# Antibody substitutions against a PadR-family regulator

The target is a PadR N-terminal domain-containing transcription regulator from Enterococcaceae.

Target sequence: MKQSKPLLDSPMNYPAFLILLSLRNKSHGYEIMKYVNEATKGFVSIGPATMYRTIADFLKKDYIKLVSEEDSKKEYLITETGKQVLDEQIAFIQLINKLSVEGEVKNEKA

Starting antibody Fv, numbered sequentially along each chain: VH: QVQLVQSGAEVKKPGSSVKVSCKASGYTFTEYIMHWVRQAPGQGLEWIGYIIPAFGMIEYNQKFKDKATITADESTNTAYMELSSLRSEDTAVYYCARGWLALDYWGQGTLVTVSS VL: DIQMTQSPSTLSASVGDRVTITCSASSSVDFLHWYQQKPGKAPKLLIYTDTNLKSGVPARFSGSGSGTEFTLTISSLQPDDFATYYCHQMSNDVYTFGQGTKVEVK

Predicted starting complex, target first:
């Protein structure tokens, strides 16, 4: 039996999704904020408090894990559970994109 | 080795301004948050604000929004805080401190004394 | 803004005593840090993210708590531990210190 229930009850917000994406690679606070800012060309901007609150939530849900720590510098990395959550969110984004295209009246010439 | 070295003590008259510097070494200056914290004589610590040089991001405690101006010079790895319209209650030790979560390294402090 | 209240404000203790300092928040706090400060010196980070000891801090220091109530414990007070202790939190890009707890010789 390969069917399992989705881990997400509802879509992730964009900041949370982008933070999880950044953690496909081992990262600490600077690297996470750099990814979010550069990948979205500043369209999505987060502050340190929002970022660390999201990290705390992801740790609690086992979407990410702590992989190294030196004093107050902590590095995090996505888990297998987190990768499944990313896939579910990506599928939702693909659905939204499909719905957006299907809402257009096609001006086809044939 | 991380070091934060601040400018020396200042004695100022009411109504003037002062600019405190914090020169950073031993790490990549632009990749960390630099905070400013003050301590009036015999009092506790108060957070003033921060700058994240890499992103040009600056935040202030609302209490200090019209008092303090925080800047950084990436070419010299130096953070600055300017205090304007000084009053006697601005007399305090002013610290710079680095950190993303906690303030793990602190400058030695700069005493600013405002007296007539 | 979240209000941080430390208790007690001043504590008299002897070498060897177990010392407990509390920090209470007006609403839930995600991350709480503890600092030690001696007269004429900059504060020094002891504990970050509630329970994590900074490198080089003696094992007699420990942190506990979550949500709105946090505790710093010194299991057996040493002469070097007479100082003022501050809790510190961040939320919604606002950073707040407790008012401090002075631990002084009895």

All structures and changes in binding described here are computed, not measured.

## CDR loops and the light framework

What happens with heavy Tyr50Lys and light Asp30Glu? Tyr50, in CDR-H2, rests on target Pro48, while Asp30, in CDR-L1, grazes target Arg53. Predicted binding is much weaker, and the mutant has no reliable pose. A charged lysine may be a poor partner for proline's nonpolar ring.

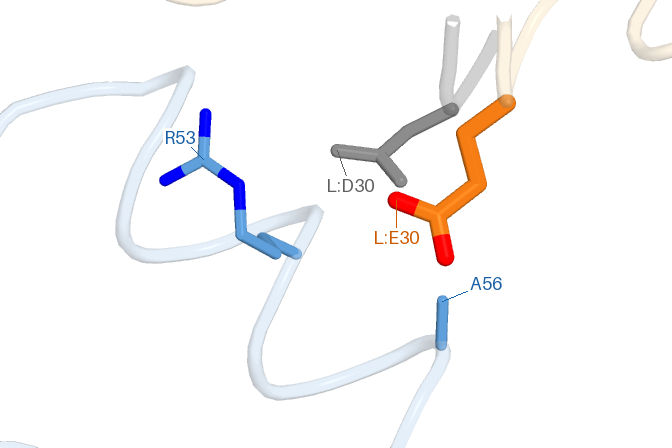
Light Asp30Glu near target Arg53 and Ala56, with the old side chain gray, the new one orange and target residues blue. In every panel, a dashed line is a polar contact in that particular model; some don't hold up in repeat predictions, and the text doesn't count them.

How do heavy Glu31Asp and light Tyr48Asn fare? Glu31 lies against target Tyr30, and framework Tyr48 covers target Glu69, Ser72 and Lys74, hydrogen-bonding to Glu69. The predicted effect is strongly negative. No dependable complex emerges, perhaps because the shorter side chains cannot reach their partners.

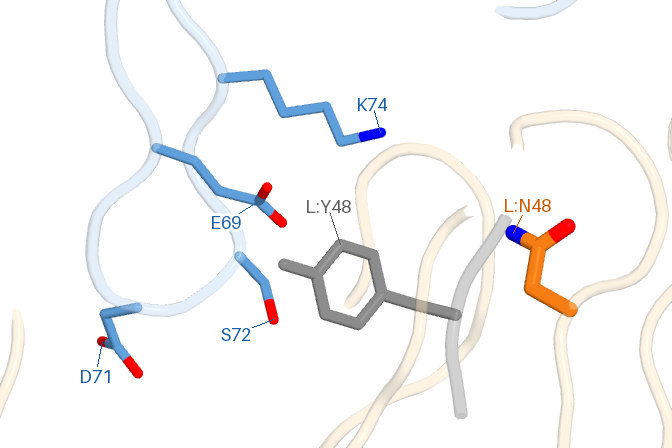
Light Tyr48Asn with target Glu69, Asp71, Ser72 and Lys74.

What about light Tyr48Arg with light Ser91Gly? Tyr48 has those same contacts, and Ser91 brushes target Ala49. Predicted binding is essentially unchanged, so the parent sequence stays. Arg48 forms a salt bridge with target Glu69 but sits near the positive Lys74, effects that may cancel. Gly91 still brushes Ala49, light Asp50 now pairs with target Lys74, and heavy Ala54 meets target Tyr30.

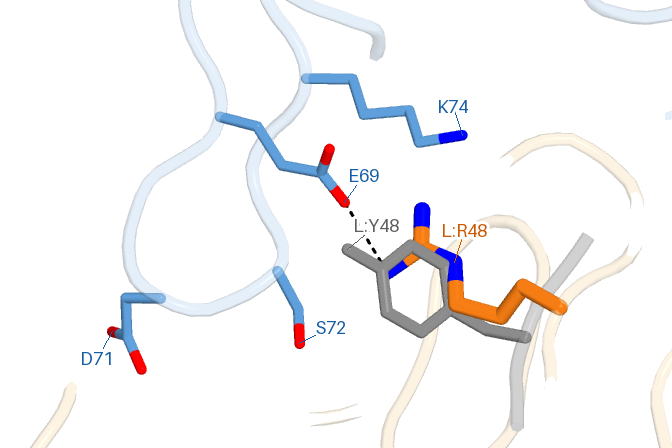
Light Tyr48Arg with target Glu69, Asp71, Ser72 and Lys74.

What follows from heavy Tyr32Lys and light Tyr95Phe? These tyrosines only skim target Lys73 and Pro48, respectively. Predicted binding is far weaker, with no trustworthy pose. Such faint contacts do not explain the loss, although the new lysine might repel target Lys73.

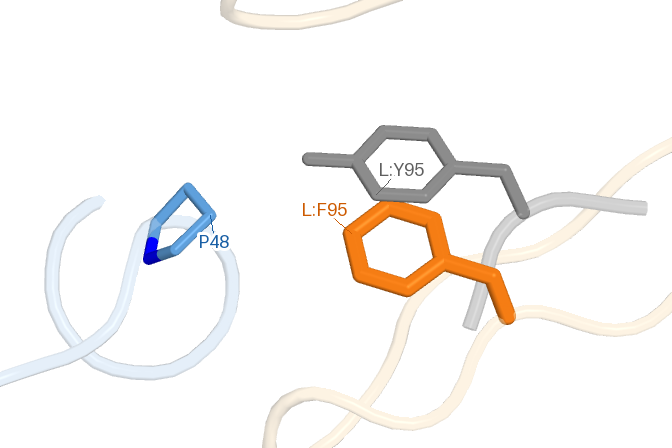
Light Tyr95Phe beside target Pro48.

## Facing the target's helices

How does the parent sequence respond to heavy Leu101Arg and light Asp30Gly? Leu101, in CDR-H3, leans on target Tyr52, and Asp30 grazes target Arg53. The predicted effect is heavily negative, and the antibody cannot be placed with confidence. Arginine may be too long and charged for this spot, while glycine could loosen CDR-L1.

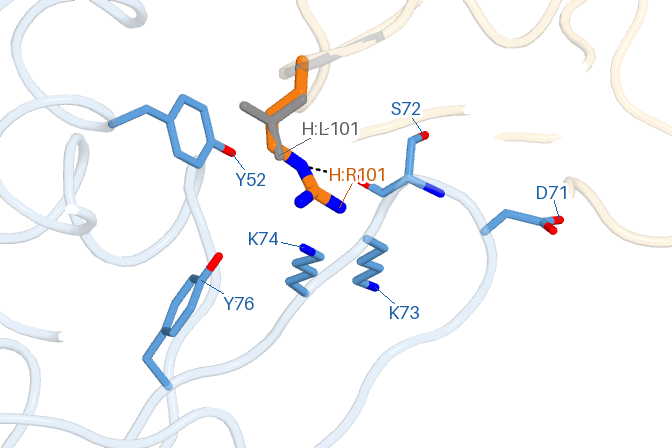
Heavy Leu101Arg with target Tyr52, Asp71, Ser72, Lys73, Lys74 and Tyr76.

What if heavy Phe55Glu accompanies light Tyr48Arg? Phe55, in CDR-H2, lies across target Tyr30, Met33 and Lys34, while Tyr48 contacts target Glu69, Ser72 and Lys74. Predicted binding becomes much weaker, and the pose is uncertain. Because Arg48 is tolerated alongside Ser91Gly, suspicion falls on Glu55, which brings charge to a largely nonpolar patch.

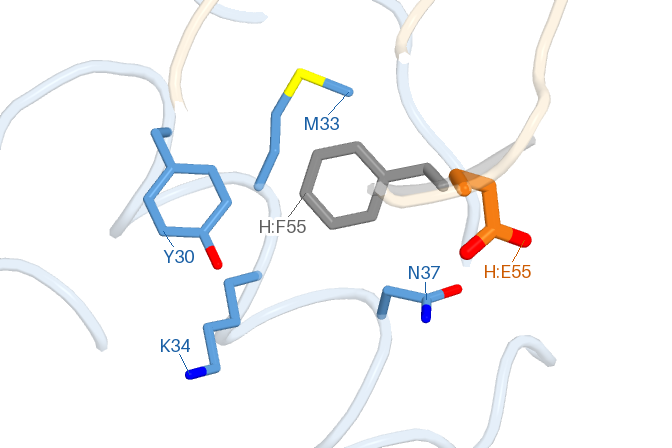
Heavy Phe55Glu, overlaid on the parent's pose, with target Tyr30, Met33, Lys34 and Asn37.

What do heavy Phe55Ile and heavy Met57Leu do? Both original residues touch target Met33, with Phe55 also covering Tyr30 and Lys34. The predicted effect is sharply negative, leaving no credible pose. Both replacements are hydrophobic, so shape probably matters: branched chains may fit less well than a flat ring and a flexible methionine.

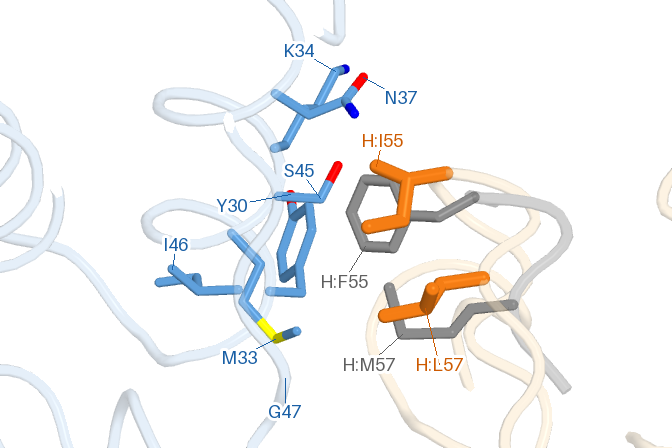
Heavy Phe55Ile and Met57Leu with target Tyr30, Met33, Lys34, Asn37, Ser45, Ile46 and Gly47.

Where do light Phe31Tyr and light Lys54Arg lead? Phe31, in CDR-L1, sits against target Tyr52 and Ala56, and Lys54, in CDR-L2, hardly reaches target Asp71. Predicted binding is stronger, and this mutant becomes the parent sequence. Tyr31 keeps the ring's packing and adds hydrogen bonds to the backbone of target Tyr52 and Ala56. Arg54 makes no lasting target contact, while light Thr49 gains a hydrogen bond to target Lys74. The added hydroxyl is the likelier cause, though it is not tested alone.

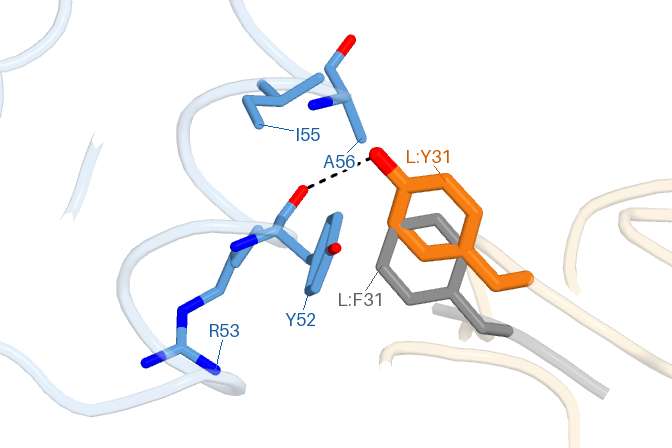
Light Phe31Tyr with target Tyr52, Arg53, Ile55 and Ala56.

## Around the CDR3 loops

What comes of heavy Ile33Val and heavy Leu101Phe? Ile33, in CDR-H1, presses on target Pro48, and Leu101 on target Tyr52. Predicted binding is far weaker. Val33 scarcely reaches Pro48, which heavy Trp100 now touches, and Phe101 still meets Tyr52. Light Asp93 loses its hold on target Ala49, and heavy Met57 leaves target Gly47. Shrinking one side chain while enlarging another may shift the fit.

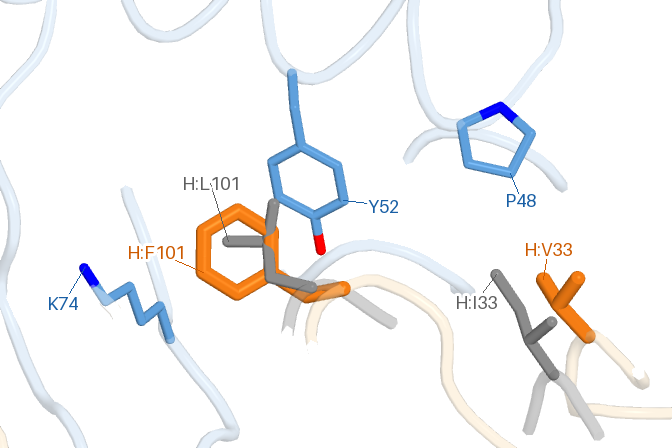
Heavy Leu101Phe and Ile33Val with target Pro48, Tyr52 and Lys74.

How about heavy Trp100Met with heavy Asp104Asn, both in CDR-H3? Trp100 nestles among target Gly29, Tyr30, Met33, Met51 and Tyr52, whereas Asp104 only brushes target Ser72 in this parent. The predicted effect is strongly negative, with no reliable placement. Methionine probably cannot fill the space occupied by the broad indole ring.

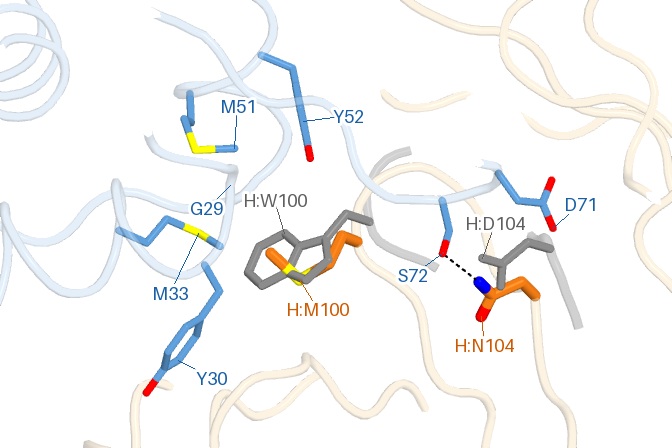
Heavy Trp100Met and Asp104Asn with target Gly29, Tyr30, Met33, Met51, Tyr52, Asp71 and Ser72.

What results from heavy Leu101Ala and light Asp93Asn? Leu101 contacts target Tyr52, and Asp93, in CDR-L3, rests on target Ala49 and hydrogen-bonds to its backbone. Much weaker binding is predicted. Ala101 still touches Tyr52, but Asn93 merely skims target Gly47 and Ala49. Light Asp30 loses a salt bridge it makes to target Lys60 in this parent, light Tyr48 leaves target Ser72, and heavy Met57 leaves Gly47. A carboxylate may accept the backbone hydrogen bond better than an amide, though the smaller alanine could also contribute.

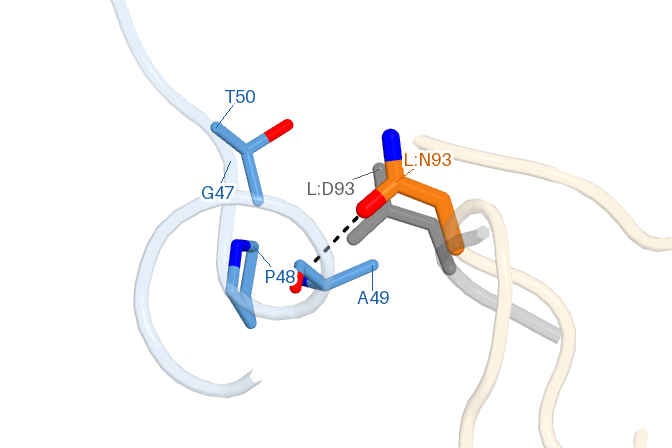
Light Asp93Asn with target Gly47, Pro48, Ala49 and Thr50.

What is the effect of light Asn92Arg and light Tyr95Glu? Asn92 hydrogen-bonds to target Arg53, and Tyr95 grazes target Pro48. The predicted effect is large and negative. Arg92 only brushes target Ala49, and Glu95 has no steady target contact. Light Met90 comes off target Tyr52, and heavy Met57 off target Gly47. Arginine cannot accept a hydrogen bond from Arg53 as asparagine can, and may be repelled by it.

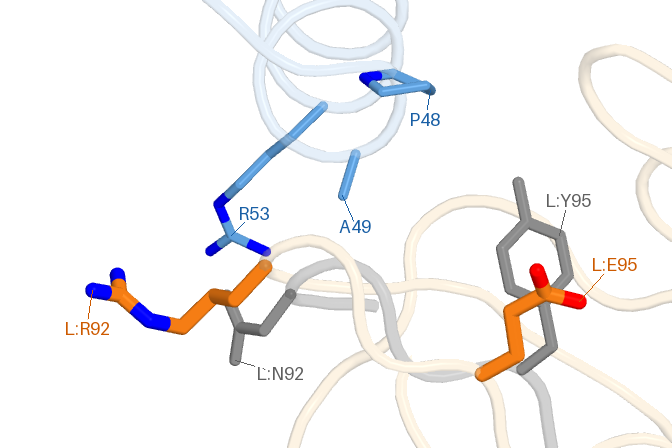
Light Asn92Arg and Tyr95Glu with target Pro48, Ala49 and Arg53.

How do heavy Trp100Val and heavy Asp104Gln compare with the parent sequence? Trp100 spans the target surface from Gly29 and Tyr30 to Met51 and Tyr52, while Asp104 skims target Ser72. Predicted binding is again far weaker, without a dependable pose. Valine is probably too small, but both Trp100 mutants also remove Asp104's charge, so the causes cannot be separated.

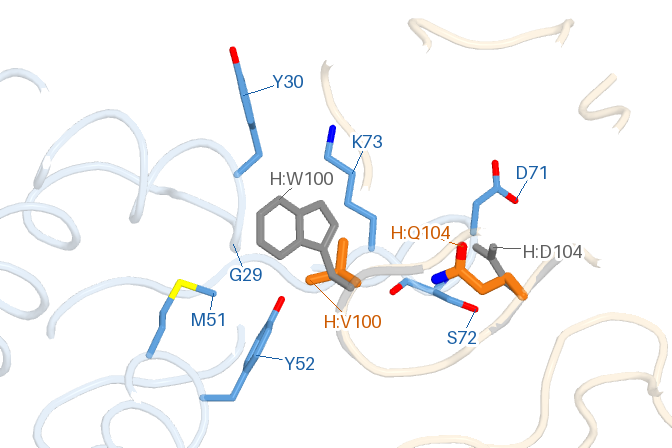
Heavy Trp100Val and Asp104Gln, overlaid on the parent's pose, with target Gly29, Tyr30, Met51, Tyr52, Asp71, Ser72 and Lys73.

## The CDR1 and CDR2 regions

What changes with heavy Tyr50Phe and light Asp30His? Tyr50 rests on target Pro48, and Asp30 now touches target Ala56 and pairs with Lys60. Predicted binding is weaker. Phe50 and His30 keep the packing, but the salt bridge disappears, as does light Asn92's hydrogen bond to target Arg53. These polar losses plausibly explain the decline, although the missing tyrosine hydroxyl may matter too.

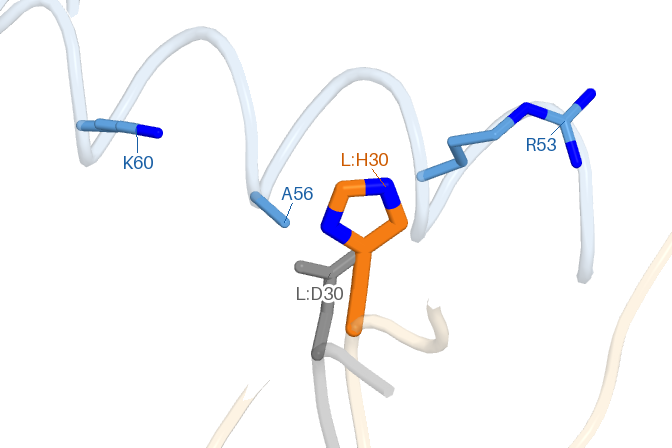
Light Asp30His with target Arg53, Ala56 and Lys60.

What do heavy Glu31Asp and heavy Phe55Asp bring? Both original residues contact target Tyr30, and Phe55 extends over Met33 and Lys34. The predicted effect is severely negative, and no convincing pose is found. As with glutamate and isoleucine at heavy 55, losing the ring is a likely cause, but Asp31 also appears in another much weaker mutant.

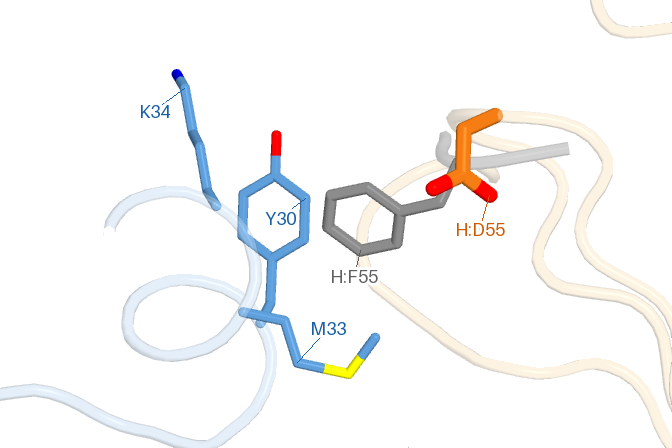
Heavy Phe55Asp, overlaid on the parent's pose, with target Tyr30, Met33 and Lys34.

What happens with light Tyr48Trp and light Asn52Asp? In this parent, Tyr48 covers target Glu69, Ser72 and Lys74 without its earlier hydrogen bond, and Asn52, in CDR-L2, grazes Glu69 and Lys74. Predicted binding is stronger, and both substitutions are kept. Trp48 retains the packing and extends it to target Lys73. Asp52 forms a salt bridge with target Lys74, though it lies near the negative Glu69, and heavy Met57 leaves target Gly47. The broader ring and new charge pair may both help.

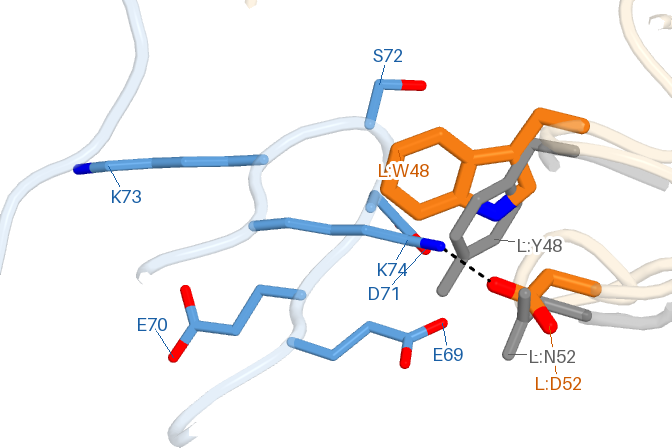
Light Tyr48Trp and Asn52Asp with target Glu69, Glu70, Asp71, Ser72, Lys73 and Lys74.

## The interface as a whole

The best design carries light Phe31Tyr, Tyr48Trp, Asn52Asp and Lys54Arg, with the heavy chain unchanged. Its predicted binding is much stronger than the starting antibody's, and its interface is modelled with confidence.

Final sequence: VH: QVQLVQSGAEVKKPGSSVKVSCKASGYTFTEYIMHWVRQAPGQGLEWIGYIIPAFGMIEYNQKFKDKATITADESTNTAYMELSSLRSEDTAVYYCARGWLALDYWGQGTLVTVSS VL: DIQMTQSPSTLSASVGDRVTITCSASSSVDYLHWYQQKPGKAPKLLIWTDTDLRSGVPARFSGSGSGTEFTLTISSLQPDDFATYYCHQMSNDVYTFGQGTKVEVK

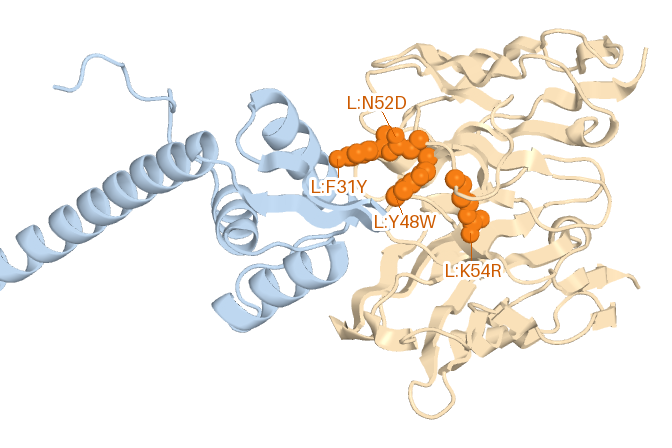
The final complex, with the target pale blue, the antibody pale orange and side chains that differ from the start as orange spheres.

Because substitutions come in pairs, preferences at single positions are inferences. Against the target's helices, the predictions favor close-fitting aromatic and nonpolar side chains: heavy Trp100 and Phe55 around target Tyr30 and Met33, heavy Ile33 and Tyr50 on target Pro48, and heavy Leu101 on target Tyr52. They also favor a ring with a backbone-bonding hydroxyl at light 31, and hydrogen-bond acceptors at light Asn92 and Asp93, facing target Arg53 and the Ala49 backbone. Along the target's strands, they favor a broad ring at light 48 and an acid at light 52, beside target Lys74.

The predictions argue against shrinking or charging the nonpolar heavy-chain contacts, placing a positive charge opposite target Arg53, and assuming that a chemically similar replacement will fit equally well.